The starting design is a 63-residue minibinder with three helices, and its target is arylamine N-acetyltransferase.

Target sequence: MRMTPAEIKAYLKRIGIADVQPPTLDYLTQLHRAHVSTISWQTIDIVAGRPTPIDLHECVRLMLSNRSGYCFHLNGAFGVLLHSLGYRVFWHRAGVQPPGQEPRINSFHLGLTVSLTNEQQQAQRYIIDVGLGDMPYEPLPLQIGTYEQGPLRYQVVNSDVAEGGWRLVHDPNASFVGVDYDPDELENLEEFKPKHEFYSRSPESPWMKLFLVRHRHATGSNELRGCIWTRRDNKAIEKTELRTKTQWLEVLGDVFQEHLVSYSQLEREELWKRVWTYHEEWKKANLK

Starting binder: MADKKLLKKMKNFLKQFKDDDLKDKFQDQSLALYMYAGGMDDEEDKKEFIKELKKLKEKYIDN

Helix 2 makes most of the contact. At one end, binder D24 and D28 form salt bridges with target R104 and K195. Further along, binder L31, A32, Y34, M35 and Y36 meet a largely nonpolar surface that includes target V96, P98, P99, W207 and L210. Helix 1 lies alongside target E204, K209 and Y278.

All structures and outcomes here come from a structural model, so they are plausible predictions that no experiment has checked. Each variant is built on the baseline, the best design up to that point. Substitutions always refer to the binder.

What does A2S do near the binder's N-terminus? The alanine only grazes target N286. The substitution is predicted to be strongly beneficial, and this variant becomes the baseline. Serine makes no lasting contact, but the pose shifts: binder L7, M10 and L14 reach target P99, G100 and Q101, while binder K5 loses its salt bridge to target E281. Binder K9 also leaves the like-charged target K209, which may help, though the contacts do not explain why serine causes the shift.

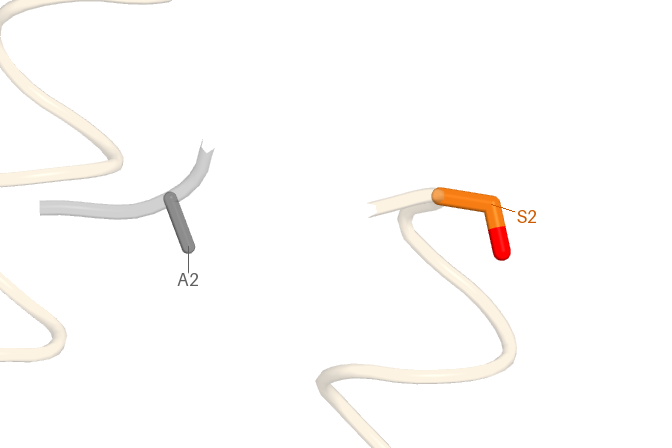
A2S, with the old binder laid onto the new pose, the old side chain gray and the new one orange; target residues, blue in close-ups, are too distant to appear. Each close-up shows one of several predicted models, with close polar atoms joined by dashes; the discussion ignores those that don't recur across predictions.

How does Y34I+D41N fare? Y34, in helix 2, rests against target P99 and S175, and D41, in the following loop, forms salt bridges with target R232 and K239. The pair is predicted to be strongly deleterious. Isoleucine touches target P98 instead, and asparagine only brushes target I237 and K239. Losing the acid beside basic residues is a plausible cause, but losing the ring may matter too.

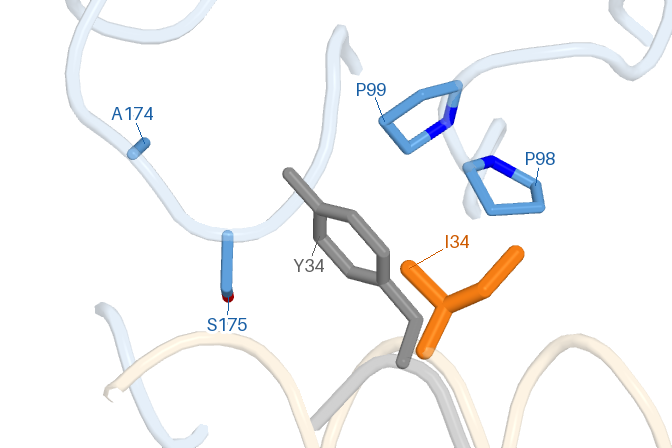
Y34I beside target P98, P99, A174 and S175.

What about K5F+Y34F? K5, in helix 1, has no lasting target contact in this baseline, and Y34 touches target P99 and S175. The model predicts a deleterious effect. F5 finds no partner, F34 keeps only P99, and binder D28 and L31 lose contact with target W207. An unpartnered nonpolar ring probably offers little, but the two effects cannot be separated.

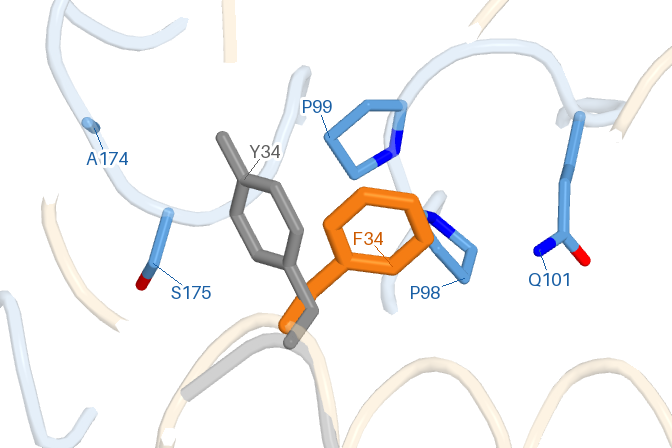
Y34F with target P98, P99, Q101, A174 and S175.

What happens with S2R+Q29Y? S2 makes no lasting contact, while Q29, in helix 2, lies against target Y199 and P206. This combination is also predicted to be deleterious. Arginine hydrogen-bonds to the backbone of target P172, A174 and F176, and tyrosine adds contact with target F198 and E204. However, binder D28 and L31 again lose target W207, suggesting that the larger side chains gain their contacts at the expense of helix 2's fit.

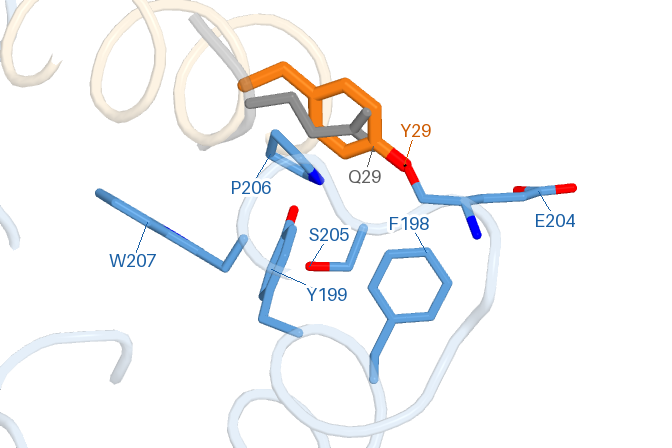
Q29Y among target F198, Y199, E204, S205, P206 and W207.

How does the design respond to K11L+D42Q? K11, in helix 1, touches target G100, and the loop residue D42 forms a salt bridge with target K239. The predicted result is deleterious. Leucine keeps the G100 contact, but glutamine barely reaches K239, and binder D24 loses hydrogen bonds to target R104 and N106. The weakened polar contacts may account for the decline.

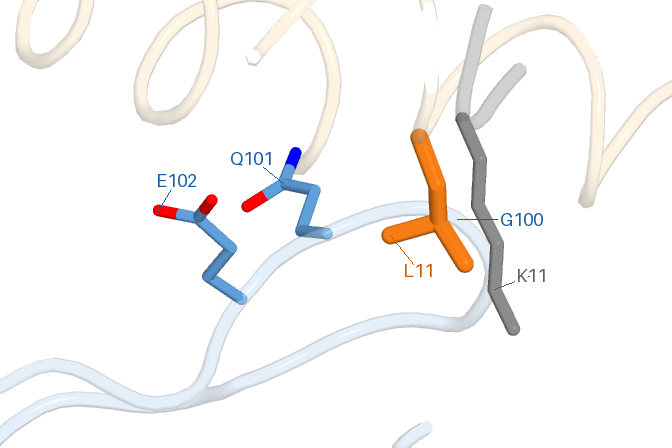
K11L next to target G100, Q101 and E102.

What comes of K5F+F17Y? Neither K5 nor F17, in the loop after helix 1, holds a target contact in the baseline. Together the substitutions are predicted to be beneficial, and both are carried forward. The pose shifts again, with helix 1 leaving target P99, G100 and Q101. F5 now nestles against target Y278, E281, W282 and A285, Y17 meets target F198 and E204, and binder D3 hydrogen-bonds to target W282 and N286. Aromatic packing probably stabilizes this arrangement. F5 found no partner when paired with Y34F, so its value appears to depend on context.

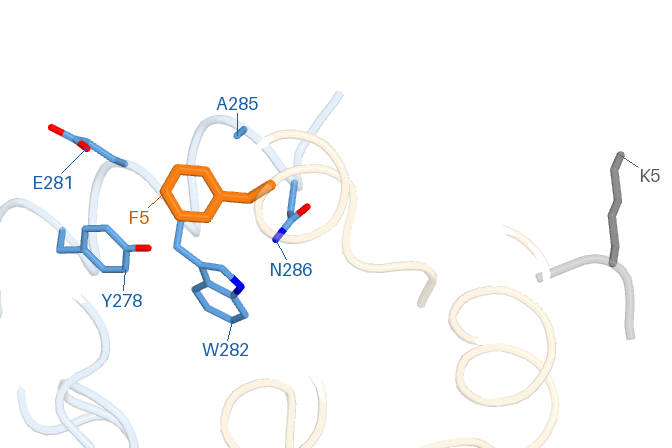
K5F with target Y278, E281, W282, A285 and N286, the old binder laid onto the new pose.

Does M40Y make a difference? M40, in the loop after helix 2, touches target N173 and A174. The substitution is predicted to be neutral, so methionine stays. Tyrosine lies against target A174, S175 and R232 and hydrogen-bonds to target E223 and R232. These bonds may merely replace ones that the polar groups would otherwise make with water.

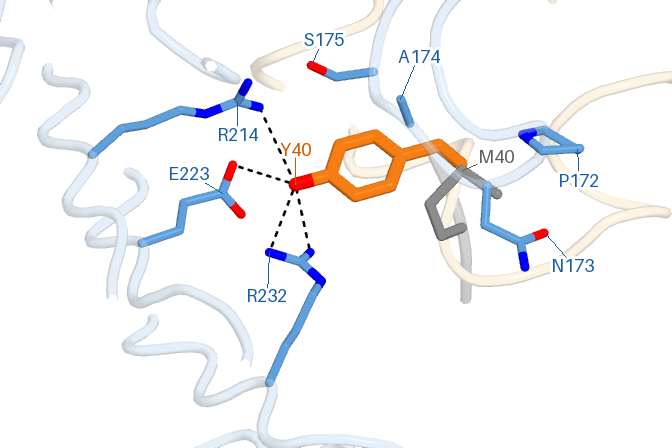
M40Y with target P172, N173, A174, S175, R214, E223 and R232.

What is the effect of Q27K+G38L? Q27, in helix 2, lies against target Q101 and R104, and the backbone of G38, just past that helix, hydrogen-bonds to target R232. A strongly deleterious effect is predicted, and the model cannot place the binder reliably. Lysine would bring positive charge close to R104, while leucine could crowd the target or strain a turn suited to glycine. Either might be responsible.

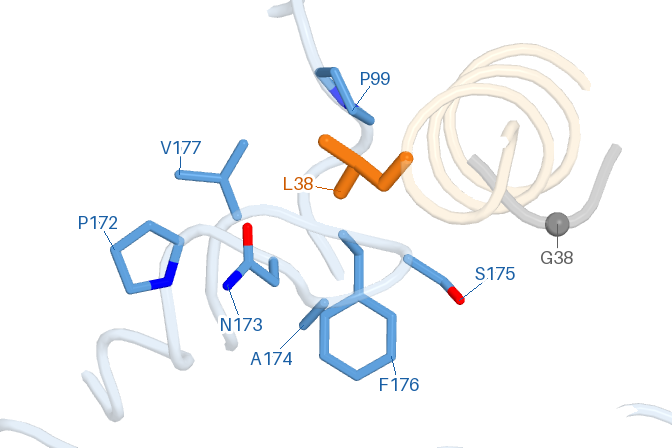
G38L, laid onto the earlier design's pose, with target P99 and P172 through V177.

What does Y34L do by itself? The tyrosine still contacts target P99 and S175. The prediction is neutral, and the baseline stands. Leucine keeps P99 and gives up S175, suggesting that nonpolar contact with the proline matters more here than the ring or its hydroxyl.

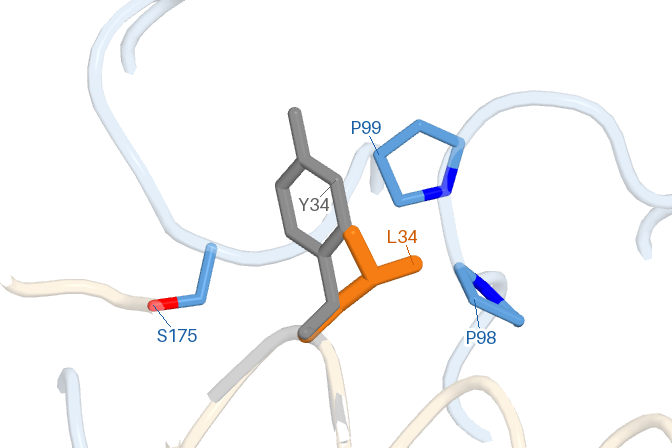
Y34L near target P98, P99 and S175.

How does F5L+L33D turn out? F5 sits in the patch around target Y278 and W282, whereas L33, in helix 2, just skims target L210. This variant is predicted to be strongly deleterious, with no reliable placement of the binder. Leucine would cover less of the aromatic patch, and aspartate puts a charge in a nonpolar setting while favoring helix less. The share due to each is unknown.

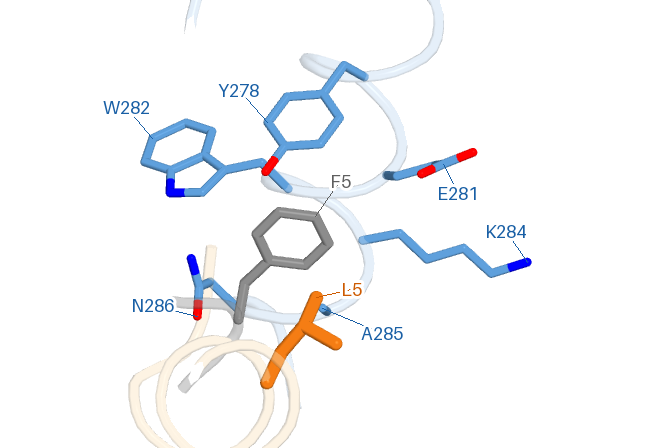
F5L, laid onto the earlier design's pose, with target Y278, E281, W282, K284, A285 and N286.

And Q29I+E43Q? Q29 now hydrogen-bonds to the backbone of target E204 and touches target P206, while E43, in helix 3, hardly reaches target N173. The model predicts these substitutions to be strongly deleterious. Isoleucine keeps P206 but cannot form the hydrogen bond, Q43 has no lasting contact, and binder D3 and F5 lose bonds to target N286. The lost E204 bond may contribute, although Y29 made such a bond in a variant that also declined.

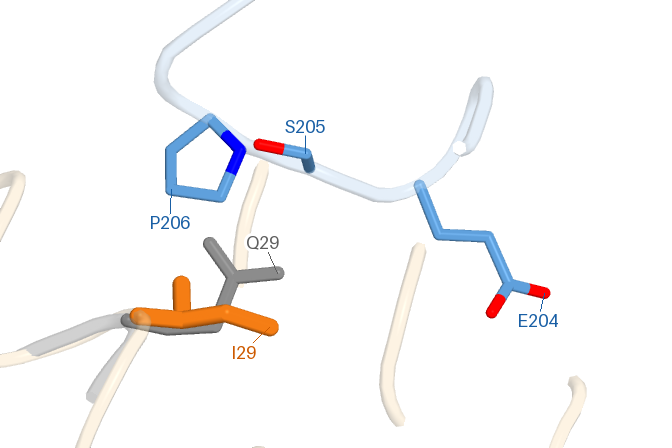
Q29I beside target E204, S205 and P206.

What follows from K9L+Y34F? K9, in helix 1, leans on target Y278, and Y34 on target P99 and S175. The pair is predicted to be beneficial and joins the baseline. L9 contacts target L210, F34 keeps P99, and binder Y36 and K46 gain contact with target F211 and P99, respectively. Although some hydrogen bonds disappear, both new side chains plausibly suit their nonpolar partners better.

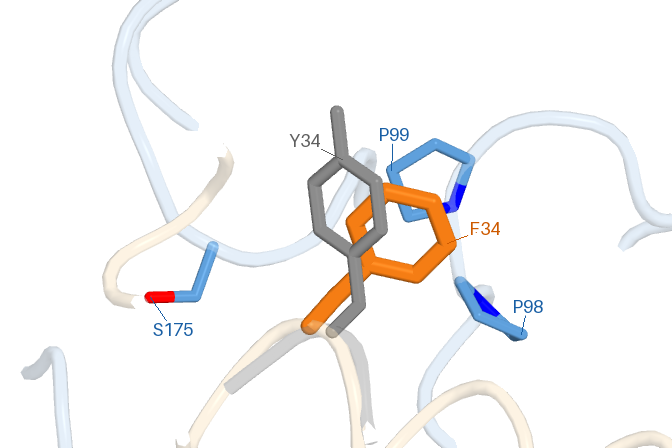
Y34F alongside target P98, P99 and S175.

What about the larger side chains of F5W+L31F? F5 occupies the patch around target Y278 and W282, and L31, in helix 2, touches target V96, P98 and F176. The outcome is predicted to be neutral, so neither is kept. Tryptophan also reaches target K209 and L210, and phenylalanine adds target F108. Meanwhile, binder M35 trades target W207 for other neighbors and binder G38 loses its bond to target R232, so gains and losses may cancel.

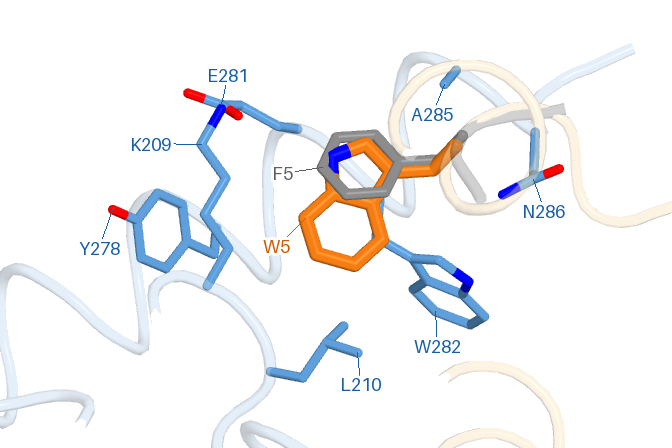
F5W with target K209, L210, Y278, E281, W282, A285 and N286.

How does the binder take Y36P+D41N? Y36, late in helix 2, lies against target L210, F211 and R225, and D41 pairs with target R232 and K239. The predicted effect is strongly deleterious, and no dependable pose emerges. Proline removes the aromatic ring and probably distorts the helix, while asparagine removes the charge. Both variants containing D41N fare very poorly, which casts suspicion on it without isolating it.

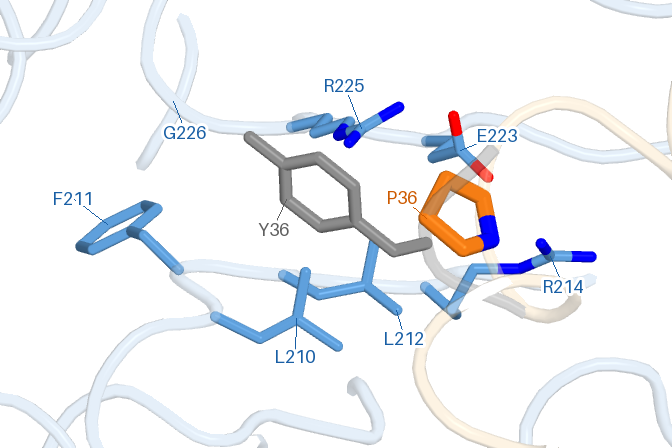
Y36P with target L210, F211, L212, R214, E223, R225 and G226.

What happens when F34Y restores the hydroxyl? F34 rests on target P99. The reversal is predicted to be deleterious, so phenylalanine stays. Tyrosine keeps P99 and regains target S175, but forms no hydrogen bond there, so its hydroxyl may be partly buried without compensation. This single substitution supports phenylalanine over tyrosine in the present background, even though the earlier K5F+Y34F variant declined.

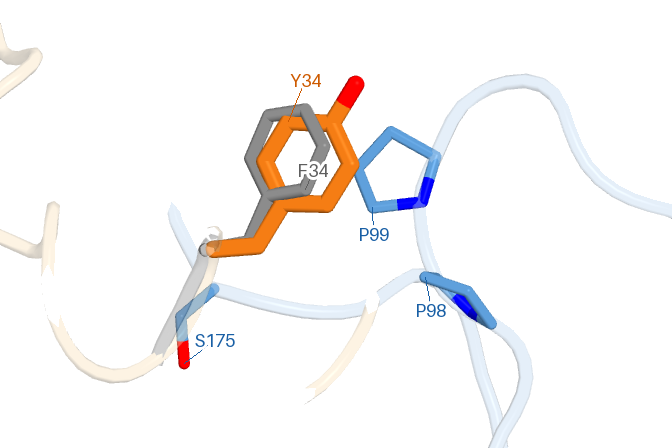
F34Y against target P98, P99 and S175.

The best design overall carries A2S+K5F+K9L+F17Y+Y34F. It is predicted to be a large improvement on the start, and the model is confident in its interface.

Final binder: MSDKFLLKLMKNFLKQYKDDDLKDKFQDQSLALFMYAGGMDDEEDKKEFIKELKKLKEKYIDN

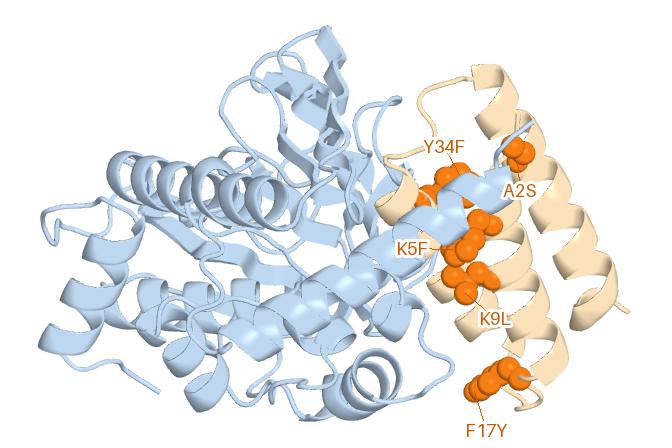
The whole final complex, with the target pale blue, the binder pale orange and side chains that differ from the start as orange spheres.

For this target, the predictions favor a central helix with acidic and nonpolar stretches. Binder D24 and D28 pair with target R104 and K195, while binder L31, A32, M35 and Y36 cover the nonpolar surface, although D24, D28, A32 and M35 were never varied. Position 34 suits a nonpolar side chain against target P99, with phenylalanine preferred to tyrosine. In helix 1, the favored arrangement has an aromatic ring at position 5 against target Y278 and W282 and leucine at 9 against target L210, followed by tyrosine at 17 near target F198. Serine is favored over alanine at 2, apparently through its effect on the pose.

On the evidence of paired substitutions, the predictions also favor keeping glutamine at 27 and 29, glycine at 38, and acids at 41 and 42, near the target's basic R232 and K239. Positive charge beside target R104, an acid at binder position 33 and proline in helix 2 look best avoided. Extra bulk at binder positions 5, 31 and 40 adds contacts without a predicted benefit.